Interviewer: A glutamate on one helix of the target, a DUF2750 domain-containing protein from Bacteroidota, lies where two loops of our nanobody meet.

The target sequence is: MNQKEIENVVSLEPIERYKYFIKKVADWETFFTILDEDGEYVLSELDDYKLLPLWSAKEYAELCKIGGWEKYTIKELSLDDLEDEIMDFITERDCLINVFPIYDMTGFVVNLQEFTRDLNEELEKIQ

The starting nanobody is: EVQLVESGGGLVQAGGSLRLSCAASGFAFINFDLGWYRQAPGKQRVVVASITTGGSTDYPDSVKGRFTISRDNAKNTVYLQMNSLKPEDTAVYYCAKLGVFLGRKTHWGQGTQVTVSS

The two are predicted to dock like this:
């Protein structure tokens, strides 16, 4: 992925980055999150909610490794990982999904039910 | 680890009824669509009922009106009520955790035998 594409995508509003994310993840069946030094998923907070960050590419996750997150590792996940692990984690921890945060700014926040519906709708289009 | 344990199978006369149960564990049950499949000797495993996370159900014409799938999210259990049973319903019945996303694999239980005698 080239620098011009990165600049164009990061300049989008959160809802447009979400639409981009859904299309990329449906197409590549791959997404990214971060792990702390103990290998645990990292959650941020907004009001009373816990947020799990997701990105469509490693390069976008790298932009968020600031402000204490520099030591965290980026983890590649598949749709199998989503079904087998991430959905359970989200339900157990009662968290929301923070899609495509950039730097220190929140992305598009969505619950698991809406996220899976949107992703399935996109997957059906490209079948 | 995903586990699906079927029970309630057995021998029944044509016209009779059976209720199958499936106890699920090892995954967040409420997040997944569930199904019942059956496999007669020498045939492919085929769906006989499905139920979505929202409770919507679907059935093939061969069992529609006779079979009813239901789920109890509090007990992590899915049921199949089978009425007006026919000899052609004889099969091993499998509980299934359906893939959420297109192209993802289905997880199966070990199955329970249903035999419908004339």
């Amino acid at each position: 992925m080239n620098q011009k594409e990165i600049e164009n995508v990061v300049s989008l509003e959160p809802i447009e980055r979400y639409k981009y994310f859904i299309k990329k993840v449906a197409d590549w069946e791959t997404f990214f999150t971060i792990l702390d030094e103990d290998g645990e998923y990292v959650l941020s907070e907004l009001d009373d909610y816990k947020l799990l960050p997701l990105w469509s590419a490693k390069e976008y996750a790298e932009l968020c490794k600031i402000g204490g997150w520099e030591k965290y590792t980026i983890k590649e996940l598949s749709l199998d990982d989503l079904e087998d692990e991430i959905m359970d984690f989200i339900t157990e921890r009662d968290c929301l999904i923070n899609v495509f945060p950039i730097y220190d700014m929140t992305g598009f926040v969505v619950n698991l039910q809406e996220f899976t519906r949107d992703l399935n709708e996109e997957l059906e289009k490209i079948q | 680890e995903v586990q699906l344990v079927e029970s309630g199978g057995g021998l029944v006369q044509a016209g009779g009824s059976l209720r199958l149960s499936c106890a699920a564990s090892g995954f967040a049950f409420i997040n997944f669509d569930l199904g019942w499949y059956r496999q007669a000797p020498g045939k492919q495993r085929v769906v006989v009922a499905s139920i979505t996370t929202g409770g919507s159900t679907d059935y093939p014409d061969s069992v529609k009106g006779r079979f009813t799938i239901s789920r109890d999210n509090a007990k992590n259990t899915v049921y199949l009520q089978m009425n007006s049973l026919k000899p052609e319903d004889t099969a091993v019945y499998y509980c299934a955790k359906l893939g959420v996303f297109l192209g993802r694999k289905t997880h199966w239980g070990q199955g329970t035998q249903v035999t419908v005698s004339s």

With each chain numbered sequentially, not by an antibody scheme, how do they fit together?

Designer: Every structure and outcome here is a computed prediction, with nothing measured experimentally. That glutamate is the target's Glu83, in a strongly acidic stretch. In the binder's CDR1, Ala28 lies against target Asp88 and Thr91, Asn31 hydrogen-bonds nearby, and Phe32 rests on Glu83. In CDR3, Val100 and Phe101 make backbone hydrogen bonds to Glu83, Leu102 touches target Gln127, and Arg104 forms salt bridges with target Glu29 and Asp80.

Interviewer: What does p.Val100Thr + p.Phe101Asn do in the binder's CDR3?

Designer: It gives a predicted loss. Val100 lay against target Glu83 and Met87, and Phe101 against a patch including target Leu82, Leu119 and Leu123. The variant cannot be placed reliably. Polar side chains probably suit this greasy surface poorly, though the two effects cannot be separated.

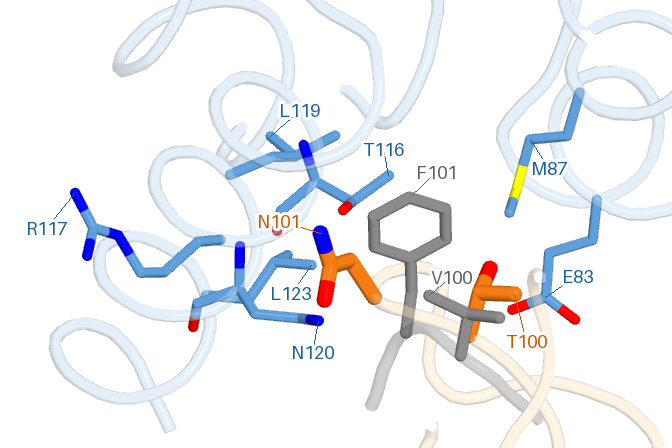
The p.Val100Thr + p.Phe101Asn variant laid onto the earlier pose, with old side chains gray, new ones orange and target residues, including Glu83, Met87 and Leu119, blue. These views use one predicted model apiece and draw its polar contacts as dashes; the text follows the consensus of the predictions, so the two can differ.

Interviewer: And p.Gly26His, in CDR1?

Designer: Predicted affinity is essentially unchanged. Glycine and histidine both only graze target Asp88, which suggests a peripheral position, although the binder's Phe32 loses contact with target Glu83. The starting design stays.

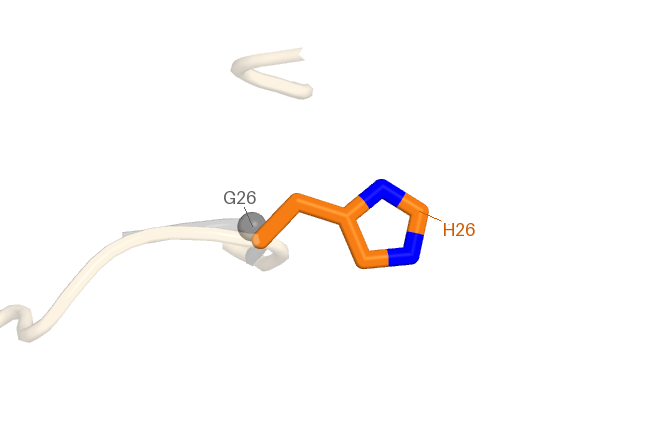
The p.Gly26His substitution, with no target residue near enough to draw.

Interviewer: What about p.Asn31His in the same loop?

Designer: The predicted effect is negative. Asn31 hydrogen-bonded to target Thr91 and the backbone of Met87, and with histidine no dependable binding pose emerges. The ring may be unable to reproduce the geometry of the smaller amide.

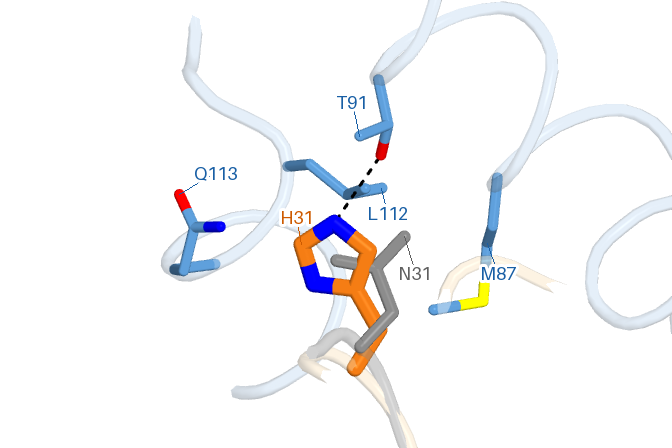
The p.Asn31His substitution beside target Met87, Thr91, Leu112 and Gln113.

Interviewer: How does p.Leu98Asp fare in CDR3?

Designer: It is predicted to be neutral and is not kept. Leucine had no consistent target contact, and aspartate only brushes target Glu83, perhaps too lightly for the charge to matter. The binder's Phe101 also picks up target Met87.

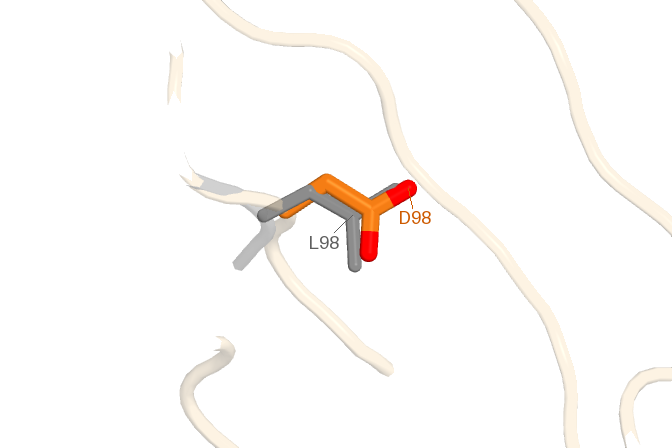
The p.Leu98Asp substitution, with no target residue within drawing distance.

Interviewer: What comes of p.Ala28Pro + p.Gly99Arg, one in each loop?

Designer: The pair is expected to reduce affinity. Ala28 made a backbone hydrogen bond to target Asp88, and Gly99 skimmed target Glu83, whereas the variant's placement is uncertain. Proline lacks a backbone hydrogen to donate and arginine needs far more room than glycine, so either could be responsible.

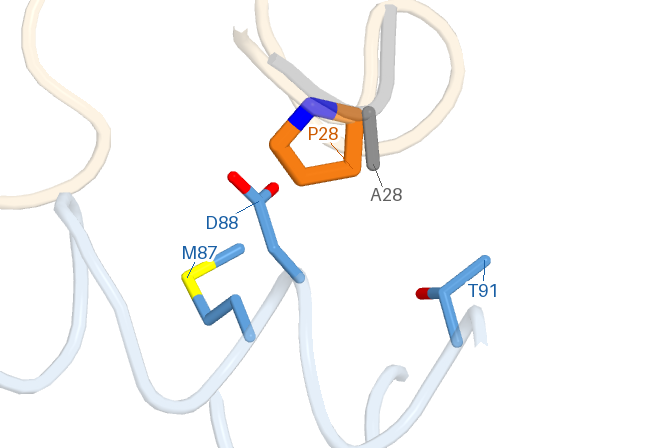
The p.Ala28Pro substitution laid onto the earlier pose, near target Met87, Asp88 and Thr91.

Interviewer: And p.Ala28Val + p.Phe32Tyr, both in CDR1?

Designer: That is a large predicted gain, and it becomes the best design so far. Val28 keeps the backbone bond to target Asp88 and extends the packing to Glu92. Where Phe32 simply leaned on target Glu83, Tyr32 hydrogen-bonds to that residue's backbone and to Asp88. The binder's Asn31 also gains a bond to Asp88, and its Ile30 meets target Thr91. A fuller fit and a new hydroxyl plausibly both help, but neither substitution is isolated.

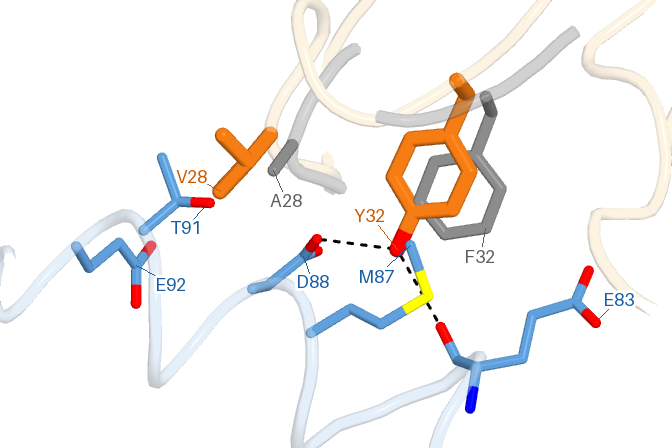
The p.Ala28Val + p.Phe32Tyr pair with target Glu83, Met87, Asp88, Thr91 and Glu92.

Interviewer: On that new background, what does p.Val28His do?

Designer: It is expected to reduce affinity sharply. Valine fitted against target Asp88, Thr91 and Glu92, while histidine leaves the nanobody without a convincing pose. Its ring is probably a poor shape for this spot on the helix.

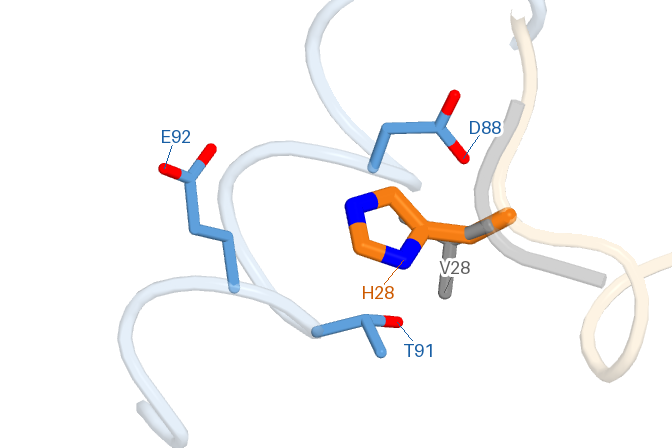
The p.Val28His substitution beside target Asp88, Thr91 and Glu92.

Interviewer: And p.Val28Glu?

Designer: Here there is a predicted loss. Glutamate preserves valine's backbone bond and packing partners, but brings a negative charge close to target Glu92. Repulsion is the likely cost.

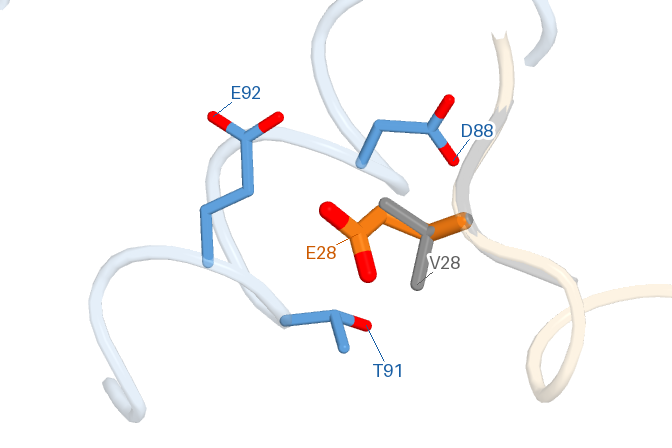
The p.Val28Glu substitution with target Asp88, Thr91 and Glu92.

Interviewer: In CDR3, what about p.Phe101Thr + p.Arg104Lys?

Designer: The predicted effect is strongly negative. Phe101 covered the target's leucine patch and Met87, and Arg104 lay against target Leu79 and Glu83. No trustworthy pose remains. Since lysine keeps the charge, losing the aromatic ring is a plausible cause, but the pairing leaves that unproven.

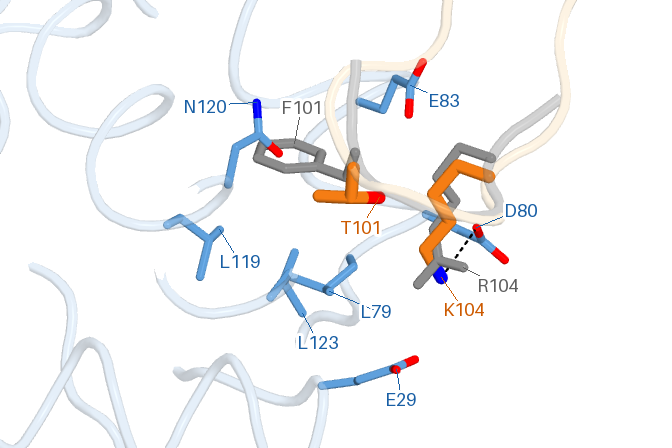
The p.Phe101Thr + p.Arg104Lys pair with target residues including Leu79, Glu83, Leu119 and Leu123.

Interviewer: How does p.Arg104Tyr compare?

Designer: It is expected to enhance affinity and is carried forward. Arginine's packing on target Leu79 and Glu83 gives way to a tyrosine hydrogen bond with Asp80. The binder's Leu102 moves from target Gln127 to Leu79 and Asp80, and its Phe101 regains a backbone bond to Glu83. The benefit may therefore come from the whole loop settling differently.

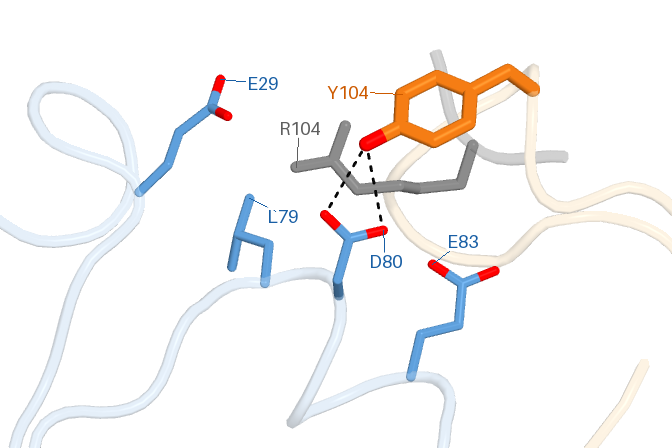
The p.Arg104Tyr substitution among target Glu29, Leu79, Asp80 and Glu83.

Interviewer: What follows from p.Tyr32Lys + p.Val100Arg?

Designer: A large predicted loss follows. Lys32 forms a salt bridge with target Asp88 but gives up tyrosine's packing on Met87 and Asp88. Arg100 hydrogen-bonds to target Thr116 but loses valine's packing on Glu83 and Met87. Even on this acidic surface, added positive charge apparently cannot replace a close fit around the methionine.

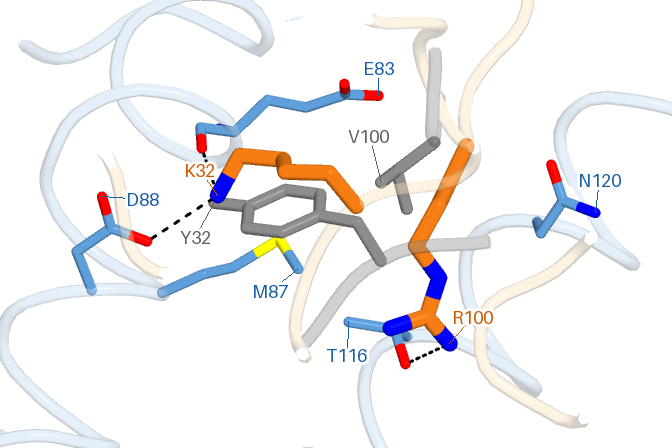
The p.Tyr32Lys + p.Val100Arg pair with target Glu83, Met87, Asp88, Thr116 and Asn120.

Interviewer: And p.Leu102Pro, in CDR3?

Designer: Its predicted effect is heavily negative. Leucine touched target Leu79 and Asp80 and made a backbone bond to Glu83, whereas proline rests only on target Leu123. The binder's neighbouring Phe101 also loses its Glu83 bond and its contacts with target Met87 and Thr116. Proline's rigid backbone, with no hydrogen to donate, probably distorts the loop.

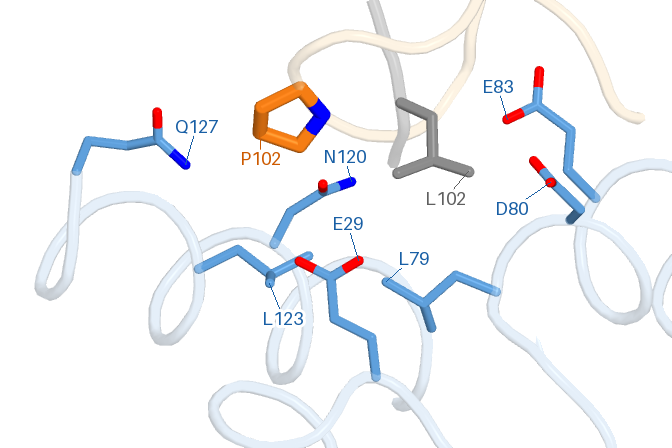
The p.Leu102Pro substitution with target residues including Leu79, Asp80, Glu83 and Leu123.

Interviewer: What does p.Val28Thr + p.Lys105Arg give?

Designer: Together they are expected to reduce affinity. Thr28 hydrogen-bonds to target Glu92 instead of packing against it, and Arg105 in CDR3 keeps lysine's salt bridges to target Asp80 and Asp84. However, the binder's Leu102 and Tyr104 lose their hydrogen bonds to the target. These conservative substitutions may exact their price through neighbours.

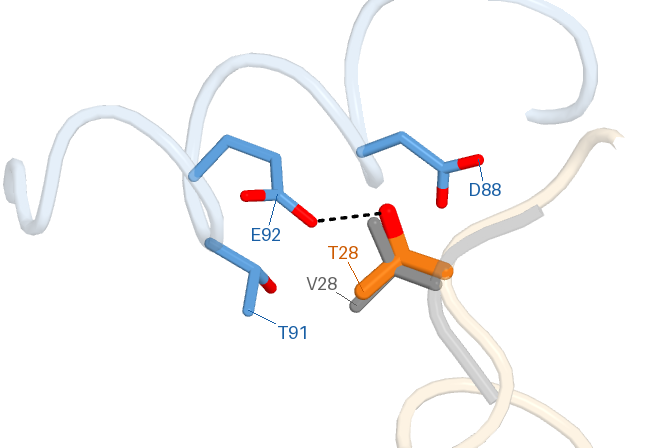
The p.Val28Thr substitution near target Asp88, Thr91 and Glu92.

Interviewer: And p.Val28Leu + p.Leu98His?

Designer: The predicted loss is large. Leu28 keeps valine's partners, and His98 only grazes target Glu83 from a position that had no steady contact. Elsewhere, contacts come and go: the binder's Ile30 leaves target Thr91, for example, while its Lys97 gains a salt bridge to Glu83. The contacts do not explain so steep a drop.

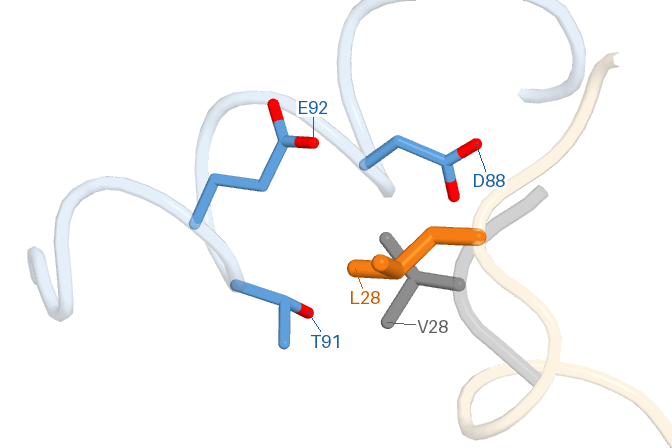
The p.Val28Leu substitution alongside target Asp88, Thr91 and Glu92.

Interviewer: What about p.Asn31Glu + p.Gly99Leu?

Designer: This variant is expected to reduce affinity greatly. Asn31 hydrogen-bonded to target Asp88, Thr91 and the Met87 backbone, and Gly99 lay at the edge of target Glu83. Now the complex has no reliable arrangement. Glutamate would put an acid where a hydrogen-bond donor faced Asp88, and leucine may crowd CDR3, but their shares are unknown.

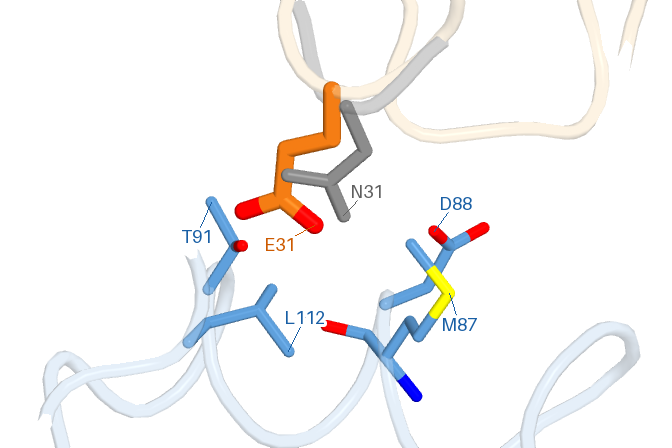
The p.Asn31Glu substitution laid onto the earlier pose, with target Met87, Asp88, Thr91 and Leu112.

Interviewer: How does p.Leu34Phe + p.Tyr104Arg fare?

Designer: The predicted effect is positive, making this the best design so far. Position 34 in CDR1 has no steady target contact with either side chain. The restored Arg104 trades tyrosine's bond to target Asp80 for a salt bridge with target Glu29, and the binder's Leu102 shifts to target Asn120, Leu123 and Glu124. Because tyrosine outranked arginine earlier, Phe34 may alter the loop's preference indirectly, although it is never seen alone.

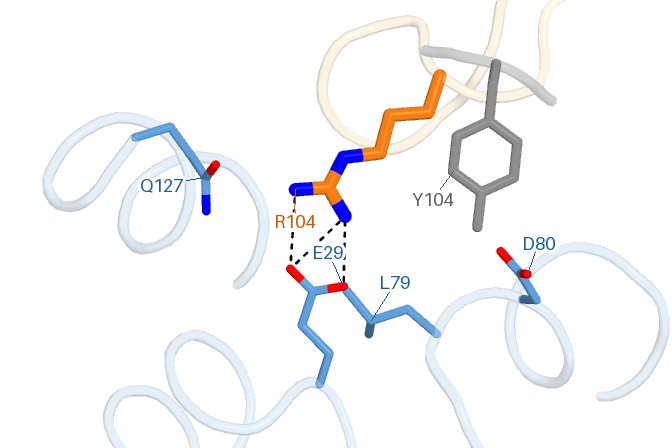
The p.Tyr104Arg substitution with target Glu29, Leu79, Asp80 and Gln127.

Interviewer: And p.Ile30Asn + p.Leu102Ala?

Designer: They bring a large predicted loss. In CDR1, Asn30 lets go of target Thr91, where isoleucine rested. In CDR3, leucine lay along target Leu123, Glu124 and Gln127 with a backbone bond to Asn120, while alanine scarcely reaches Asn120 and Gln127. Both substitutions remove nonpolar surface, which probably accounts for the result.

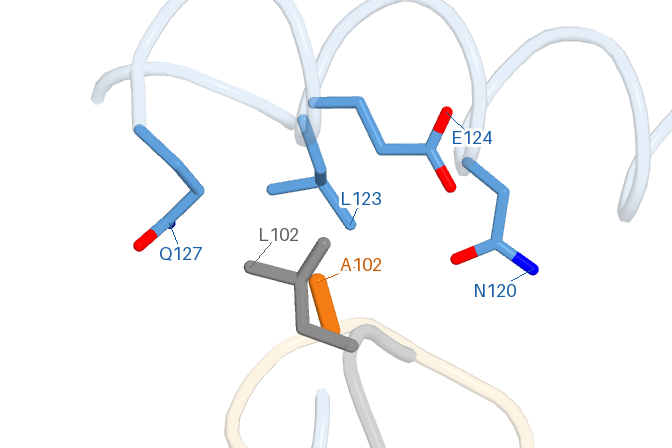
The p.Leu102Ala substitution beside target Asn120, Leu123, Glu124 and Gln127.

Interviewer: Which design ranks highest overall?

Designer: The one carrying p.Ala28Val + p.Phe32Tyr + p.Leu34Phe, with position 104 back at arginine. It shows a large predicted gain over the start, and its interface is modelled with confidence.

Its sequence is: EVQLVESGGGLVQAGGSLRLSCAASGFVFINYDFGWYRQAPGKQRVVVASITTGGSTDYPDSVKGRFTISRDNAKNTVYLQMNSLKPEDTAVYYCAKLGVFLGRKTHWGQGTQVTVSS

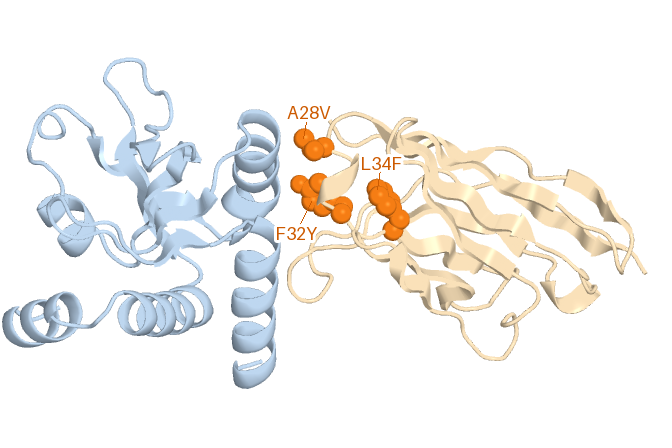
The whole final complex, with the target pale blue, the binder pale orange and side chains that differ from the start as orange spheres.

Interviewer: So what does this target want from a binder?

Designer: In CDR1, the predictions favor a compact, nonpolar valine at 28 and an isoleucine at 30 against target Thr91, with neutral hydrogen-bond donors, Asn31 and Tyr32, addressing target Asp88 and the helix backbone. In CDR3, they favor a hydrophobic run: Val100 on target Met87, Phe101 on the leucine patch and Leu102 beside it, with the loop's backbone bonding to target Glu83 and Asn120. Positive charge fits at the binder's Arg104 and Lys105, facing target Glu29 and Asp84, though tyrosine can also serve at 104.

They disfavor histidine or glutamate at 28, histidine at 31 and proline at 102. With less certainty, since those substitutions come in pairs, they also argue against enlarging Gly99, making the hydrophobic run smaller or more polar, and trading close packing at 32 and 100 for positive charge.